Reshaping a nanobody against an ELMO domain-containing protein

The surface this nanobody covered was a mostly helical patch, edged by a loop, on an ELMO domain-containing protein from the Pentapetalae group of flowering plants.

Target sequence: MRLLLKQVGDRATWEYPFAVAGINVSFMLIQMLDLCSAKPRCLPGINFVKLLAEDEDAFDVLYCIAFAMMDAQWLAMHASYMDFNDVLQVTRLQLERELSLEDINRMTDLPAYNLV

Starting nanobody: DVQLVESGGGSVQAGGSLRLSCAASGKTSDVLLMGWFRQAPGKEREGVAAGLRIISFTYYADSVKGRFTVSLDNAENTVYLQMNSLKPEDTALYYCAAADLNTDTPLFGASEFYWGQGTQVTVSS

Predicted complex (target, then binder):
């Protein structure tokens, strides 16, 4: 929520309804985790399904983490609307690394959980 | 490839309720998201609510949270919007929208959605 409307000046160039930005984030997560397949074939997806089995809110939490990462990256880059895809891809890569770590047994074990 | 048919629009007084329905037909097996956008006269189209088909996750605009509920019936390829506590500000043309997983397009704009014809919702004070 805060990512879309947090800073009127710089963030005003987004002019997306926040639901559309959220749709792009959620589609990135679904692609990254291979959730459209019967079962994920990539390590981040395999690990995430294990997390989801223990926490029905795991996807909601991951969505919030993704937005928090994007918000931090957006501010650090002084990004504009034209940078949205780049920020999204950087966020994807970072999440892939974290979900591939050993010993991730709970959503709170993800390093980026500290951002939410 | 995906056709969307809306129903349920109409006129109500402020505080009233309406339920919108949208049925999808055609190549619906790849449709990942179904939801609702709206456009009031002189304003840009805005997202209202949407849901994902493969995982329990829903989106709401801040202006409708707590008043509107989106739900999906995957067996019937249908999305619903239950609108309660309606306000004059909710007056708009409501469009059903659907999106599939498109590997060629990393960002979604209006051209990446399938759209219905729209159904008018009018809320009088």
């Amino acid at each position: 929520m805060r990512l879309l409307l947090k800073q009127v000046g710089d963030r005003a160039t987004w002019e997306y309804p926040f639901a559309v930005a959220g749709i792009n984030v959620s589609f990135m997560l679904i692609q990254m985790l291979d959730l459209c397949s019967a079962k994920p074939r990539c390590l981040p997806g395999i690990n995430f399904v294990k997390l989801l089995a223990e926490d029905e809110d795991a996807f909601d939490v991951l969505y919030c983490i993704a937005f928090a990462m994007m918000d931090a990256q957006w501010l650090a880059m002084h990004a504009s609307y034209m940078d949205f895809n780049d920020v999204l891809q950087v966020t994807r890569l970072q999440l892939e690394r974290e979900l591939s770590l050993e010993d991730i047994n709970r959503m709170t074990d993800l390093p980026a959980y500290n951002l939410v | 490839d995906v056709q969307l048919v809306e129903s349920g629009g109409g006129s109500v007084q402020a505080g009233g309720s309406l339920r919108l329905s949208c049925a999808a037909s055609g190549k619906t097996s790849d449709v990942l998201l179904m939801g609702w956008f709206r456009q009031a006269p002189g304003k840009e189209r805005e997202g209202v609510a949407a849901g994902l088909r493969i995982i329990s996750f829903t989106y709401y605009a801040d202006s409708v949270k707590g008043r509107f509920t989106v739900s999906l019936d995957n067996a019937e390829n249908t999305v619903y919007l239950q609108m309660n506590s309606l306000k004059p500000e909710d007056t708009a043309l409501y469009y059903c929208a659907a999106a599939d997983l498109n590997t060629d397009t990393p960002l979604f704009g209006a051209s990446e959605f399938y759209w219905g014809q729209g159904t008018q919702v009018t809320v009088s004070s």

Numbering is sequential along each chain rather than following an antibody scheme. All structures and outcomes here were computed, and none was confirmed by experiment.

At the start, the binder's CDR1 loop laid L32 and L33 across target I23, F27 and I30. CDR2 stretched from target L35 and C36 to target F59, D60 and Y63, while CDR3 reached target Q31 and N85. Every replacement below was made in the nanobody, on the running best, which began as the starting design.

1. Consider L32Y with F57R. Relative to the running best, predicted affinity was sharply lowered. Binder L32 had rested on target F27 and I30, and binder F57 on target F59, D60 and Y63. The variant had no reliable bound pose, so its new contacts were unknown. A bulkier residue at 32 or a charge at 57 might each have disturbed a largely nonpolar fit.

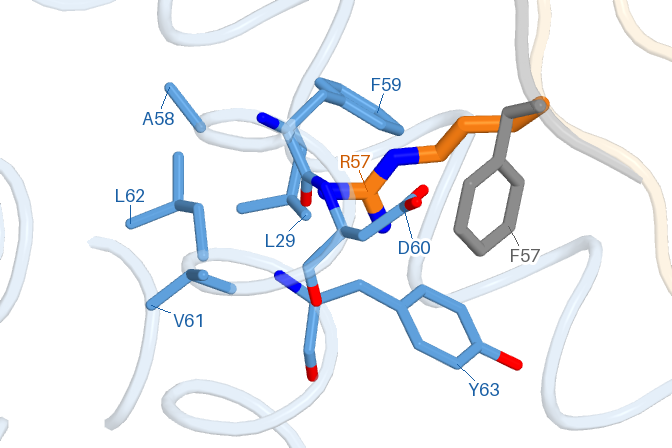
F57R overlaid on the earlier pose near target F59, D60 and Y63, with the old side chain gray, the new one orange and target residues blue. Each close-up shows one of several predicted models, with close polar atoms joined by dashes; the text goes by what most predictions agree on, which may be fewer bonds.

2. The I54Y and A99L changes greatly hurt predicted binding. Binder I54 had sat against target I30, L35 and C36, and binder A99 against target F27. No trustworthy pose emerged. Both replacements added bulk where the chains already met, so crowding was a plausible cause.

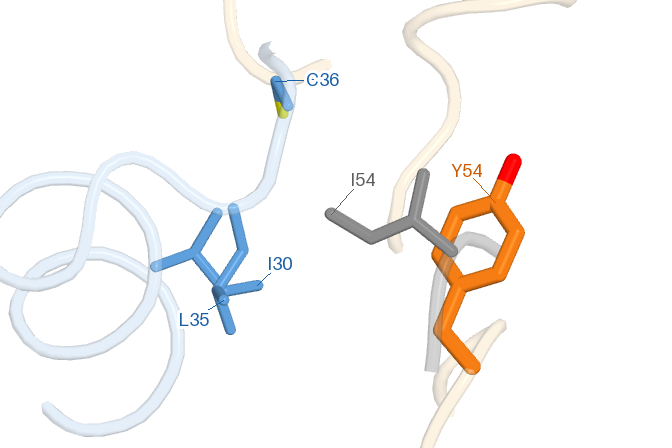
I54Y beside target I30, L35 and C36.

3. As for T103Y with A110E, the binder was predicted to end up binding better. Neither original CDR3 residue had a steady contact with the target. Binder Y103 still had none, and E110 only grazed target V20. The pose moved, but these contacts did not explain the gain. Both replacements were carried forward.

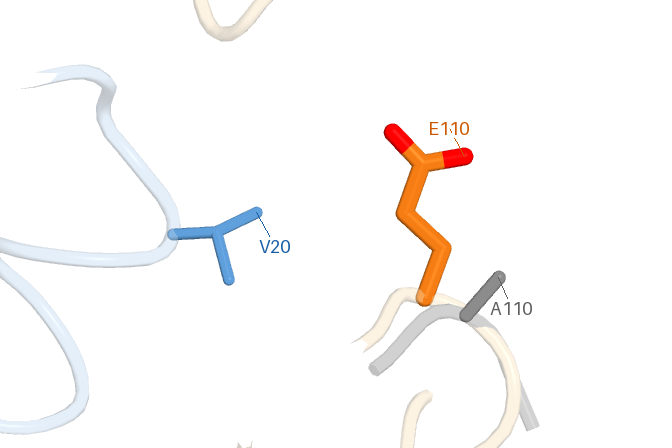
A110E near target V20.

4. Consider I54V with F57R. Modelled affinity fell far below that of the running best. The shorter binder V54 kept target L35 and C36 but lost I30. Binder R57 stayed on target F59 and Y63 and formed a salt bridge with D60, while the pose shifted and binder F113 left target I23. Exposed charges pair at the cost of shedding water, so the bridge may have repaid little of the lost packing.

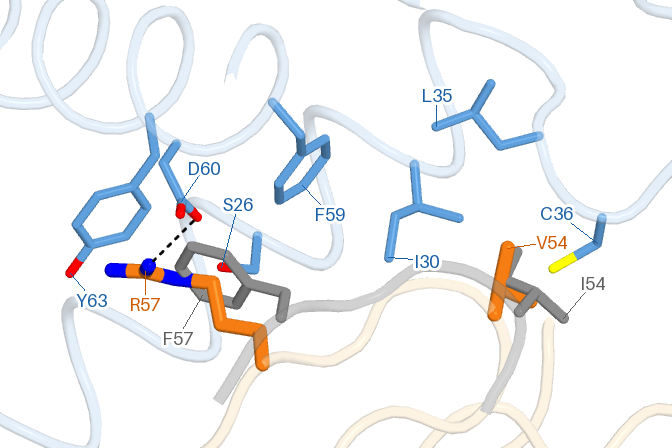
F57R and I54V with target I30, L35, C36, F59, D60 and Y63.

5. The S56N, F57Y and F113T changes badly hurt modelled binding. Binder S56 had only brushed target D60, but binder F57 had covered target F59, D60 and Y63, and binder F113 had met target I23. The variant could not be placed with confidence. Making two nonpolar contacts more polar at once may have been too costly.

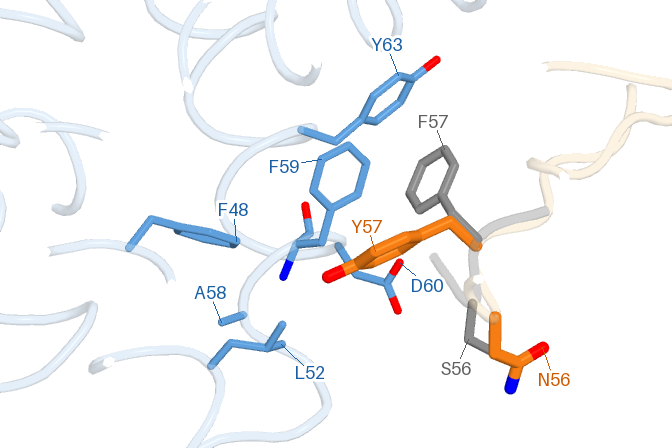
F57Y and S56N overlaid on the earlier pose near target F59, D60 and Y63.

6. As for F57R with Y59F, the binder was expected to bind worse. Binder R57 again paired with target D60 and touched Y63, but lost target F59. Without a hydroxyl, binder position 59 gave up its hydrogen bond to target S26, keeping G22, I23 and Y63 and adding A19. In the shifted pose, binder I55 gained target I30 and binder F108 gained target Y81, while binder F113 lost target I23. The new contacts apparently did not cover the losses.

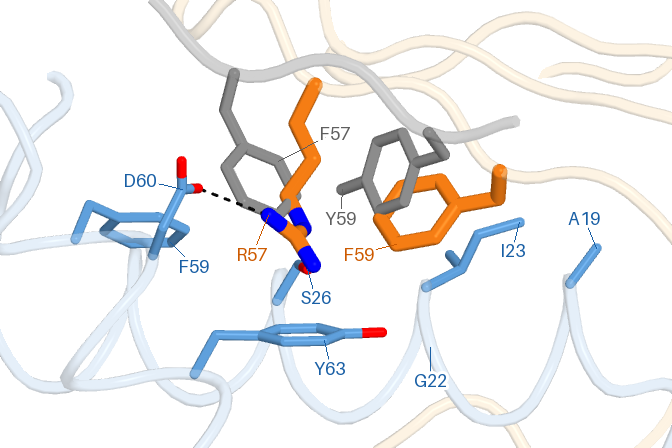
Y59F and F57R with target A19, G22, I23, S26, F59, D60 and Y63.

7. Consider L32M, F57L and L107G together. Predicted affinity dropped steeply, and no dependable pose remained. Binder L32 and F57 had packed on the target's aromatic patches, whereas L107 had just skimmed target N24. Methionine and leucine are still hydrophobic, so shape may have mattered, though glycine could also have loosened CDR3.

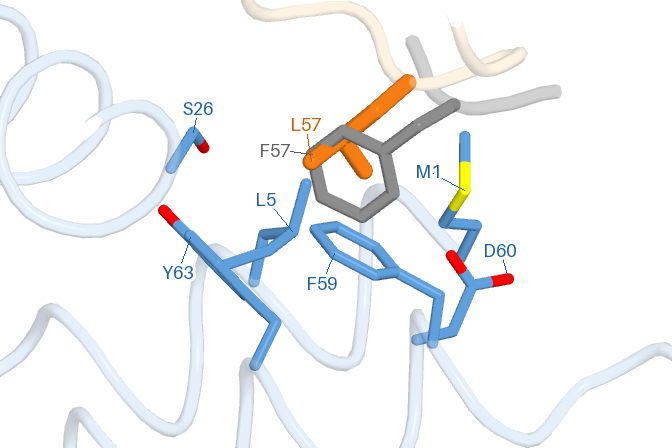
F57L near target S26, F59, D60 and Y63.

8. The L32K, L33Y and L52P changes severely hurt computed binding. These three binder leucines had together covered target I23, F27, I30 and F59. No credible pose was found. Lysine brought charge to an oily surface, tyrosine added bulk and proline constrained the backbone, and any of them could have been responsible.

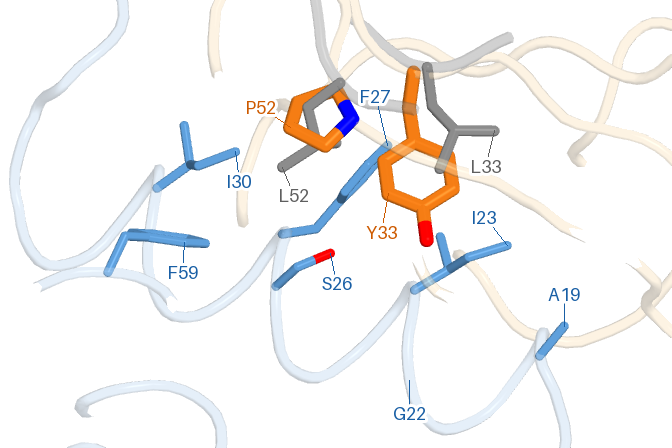
L33Y and L52P overlaid on the earlier pose near target I23, F27, I30 and F59.

9. As for L52I with F108G, the binder was predicted to bind far worse. Binder L52 had lain on target I30 and F59, while binder F108 lightly touched target V20, N24 and N85. The new pose was too uncertain to read. Isoleucine branches nearer the backbone than leucine and may have fitted poorly, or losing the ring may have unsettled CDR3.

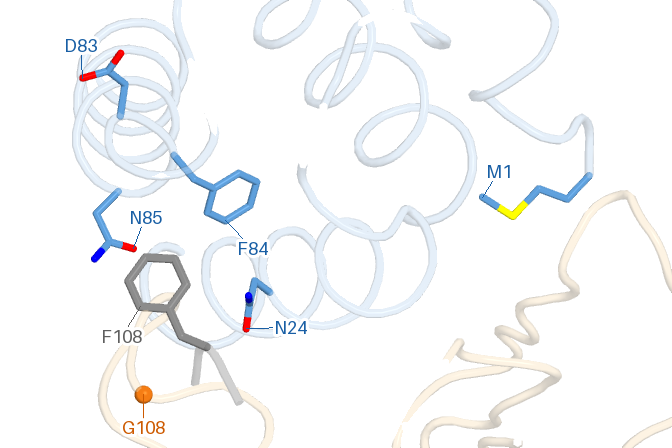
F108G near target N24, F84 and N85.

10. Consider I54V, Y59F and P106Q. Relative to the running best, predicted affinity was raised. Binder V54 held target I30 and C36 but released L35, and Q106 was as marginal a contact as the proline had become. Binder F59 lost the hydrogen bond to target S26 but reached P17 and F18. As the pose shifted, binder F37 and A50 also met target F18, and binder F113 slipped off target I23. The cluster around F18 may have helped, although I54V and Y59F had each appeared in a weaker variant containing F57R. All three replacements were kept.

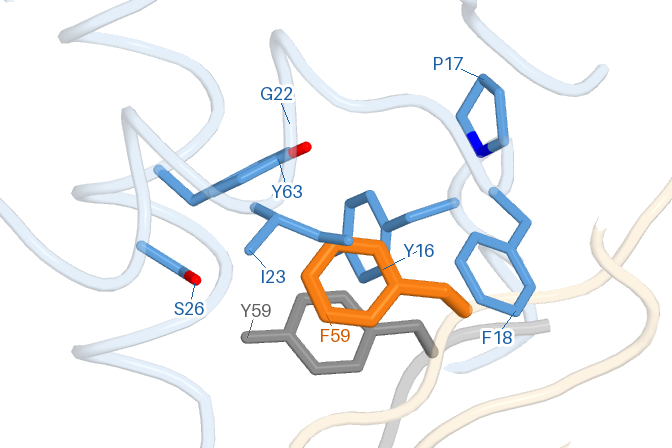
Y59F with target P17, F18, G22, I23, S26 and Y63.

11. The A50V and V54I changes hurt predicted binding. Binder I54 regained target L35, while V50 met target I23 in place of F18. In the altered pose, binder F37 and F59 also left target F18, and binder L52 left target F27. Gains elsewhere, on target A19, I23 and C36, seemingly did not make up for this.

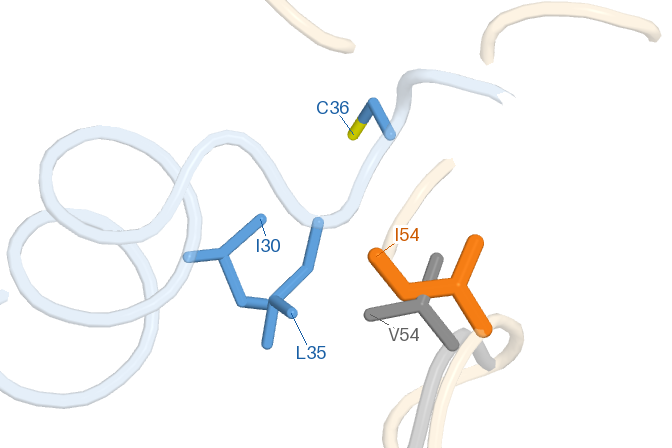
V54I beside target I30, L35 and C36.

12. As for L32I with F108T, the binder was expected to end up binding worse. Binder position 32 expanded from target F27 to include I30 and C36. Binder F108 had by now packed on target I23 and made a backbone hydrogen bond to N24, whereas T108 only grazed V20. The pose shifted, bringing binder Y103 onto target I23 and N24 but breaking contacts with target F18 and between binder L52 and target F27. The small polar threonine may have anchored CDR3 less well.

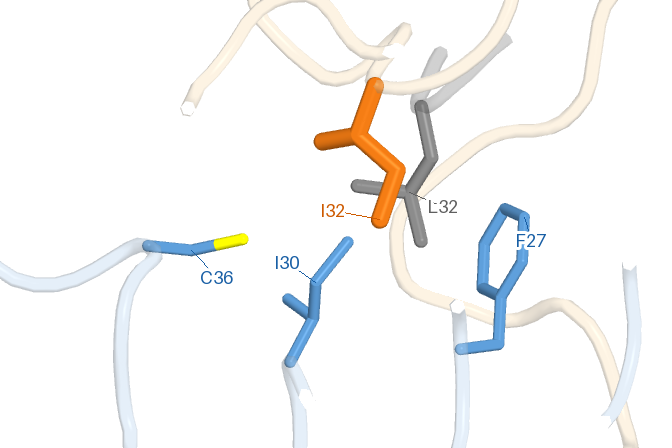
L32I beside target F27, I30 and C36.

13. Consider L32W, I55V and F57R. Predicted affinity was neither clearly raised nor lowered. Binder W32 spread over target S26, F27 and I30, and V55 kept target F59. Binder R57 bridged to target D60 and kept Y63 but lost Y16 and F59. The pose moved, and binder L33 lost target I23 and F27. Gains and losses may have cancelled, and bulk at 32 was evidently tolerable in this setting. The running best was unchanged.

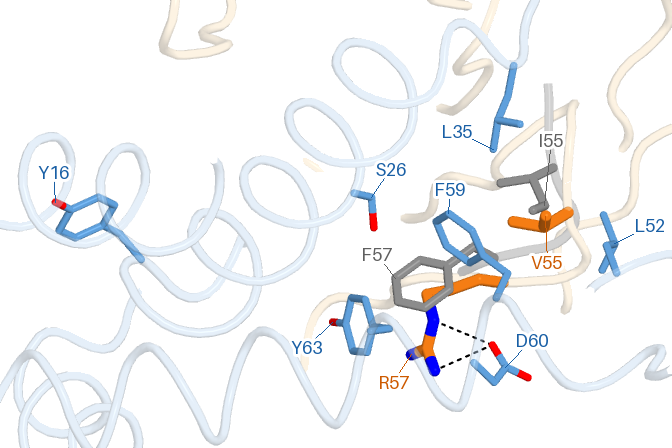
F57R and I55V with target Y16, F59, D60 and Y63.

14. The L52P, F59I and L107N changes greatly hurt modelled binding. Binder L52 had covered target S26, F27, I30 and F59, binder F59 had spanned target P17 to Y63 across five residues, and binder L107 had reached target F84 and N85. No reliable pose survived, perhaps because three nonpolar supports were altered together.

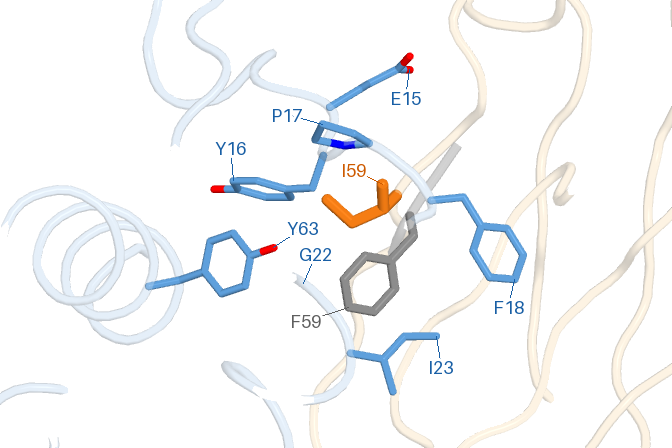
F59I overlaid on the earlier pose near target P17, F18, G22, I23 and Y63.

15. As for F57Y, Y103H and F113Q, the binder was predicted to bind much worse, with no convincing pose. Binder Y103 and F113 had only brushed the target, whereas binder F57 had packed on target Y16, F59, D60 and Y63. That cast suspicion on the added hydroxyl at 57, although the other replacements could have changed the shape of CDR3.

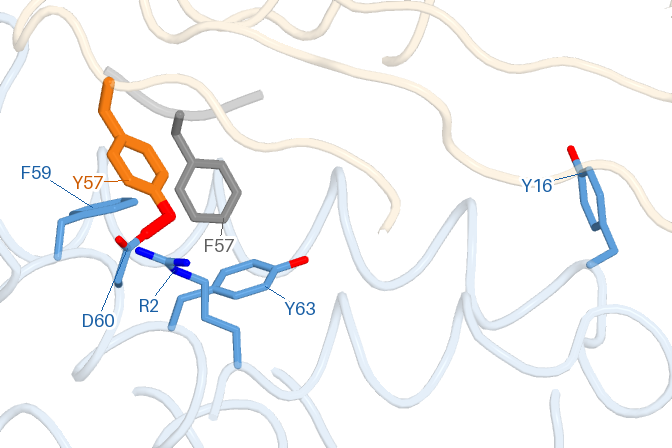
F57Y near target Y16, F59, D60 and Y63.

16. Consider F59W, F108L and G109R. Computed affinity was lowered. Binder W59 gained a hydrogen bond to target Y63 but lost P17 and I23. Binder L108 kept the backbone bond to target N24 and moved from I23 to F27, while R109 found no steady partner. In the shifted pose, binder L33 left target F27, and binder F37 and A50 left target F18. The larger ring may have displaced its neighbours.

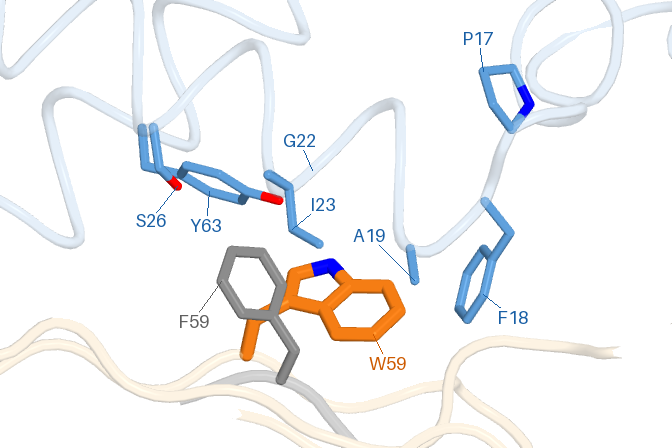
F59W with target P17, F18, A19, G22, I23 and Y63.

17. The F57L and F108N changes sharply hurt predicted binding. Binder F57 had sat among target Y16, F59, D60 and Y63, and binder F108 on target I23 and N24. The variant had no well-defined pose. Leucine lacks a flat aromatic face and asparagine is polar, so both sites may have lost useful packing.

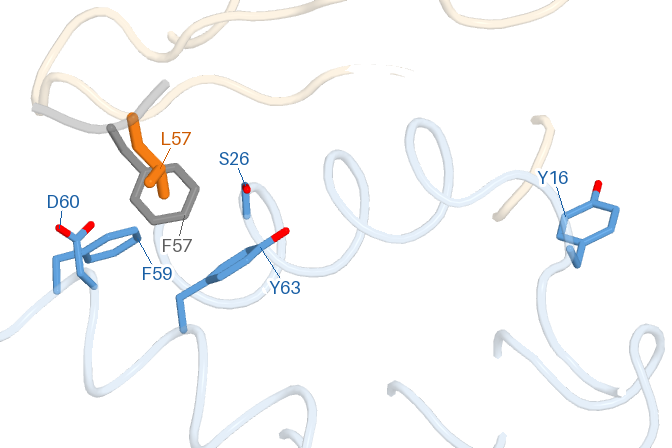
F57L near target Y16, F59, D60 and Y63.

18. As for I55V, L101Q and F108I, the binder was predicted to end up binding better. Binder V55 stayed on target F59, and position 101 moved from target Q31 to C36. Binder I108 kept the backbone bond to target N24 and packed on F27 instead of I23. The pose shifted away from target F18, while binder D104 and T105 gained backbone hydrogen bonds to target Q31 and N85, respectively, and T105 met target Q89. A better-seated CDR3 was a likely explanation, since L108 had made the same contacts as I108 in a weaker variant. All three replacements were kept.

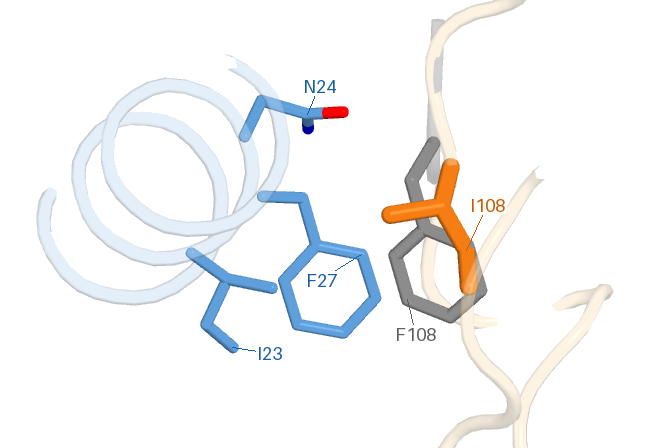
F108I with target I23, N24 and F27.

That variant was the best overall, carrying I54V, I55V, Y59F, L101Q, T103Y, P106Q, F108I and A110E. It was predicted to bind far better than the start, with moderate confidence in the modelled interface.

Final nanobody: DVQLVESGGGSVQAGGSLRLSCAASGKTSDVLLMGWFRQAPGKEREGVAAGLRVVSFTFYADSVKGRFTVSLDNAENTVYLQMNSLKPEDTALYYCAAADQNYDTQLIGESEFYWGQGTQVTVSS

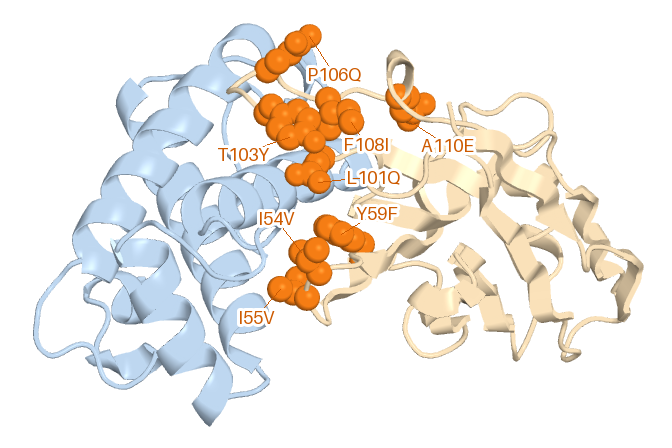
The final complex, with the target pale blue, the binder pale orange and side chains that differ from the start shown as orange spheres.

No replacement was tested alone, so the lessons rest on patterns. The predictions favored a hydrophobic core over target I23, F27 and I30, supplied by binder L32, L33, L52, A99, I108 and F113. On one side, they favored valines at binder 54 and 55, against target C36 and F59, and phenylalanines at binder 57 and 59, around target Y63. On the other, they favored CDR3 backbone hydrogen bonds to target N24, Q31 and N85, with binder L107 on target F84. Contact with target F18 and the hydrogen bond to target S26 appeared dispensable.

The predictions argued against replacing binder L52 or F57, since no variant that did so improved, even with a salt bridge to target D60. They also disfavored variants with glycine or a small polar residue at binder 108, or with isoleucine or tryptophan at binder 59.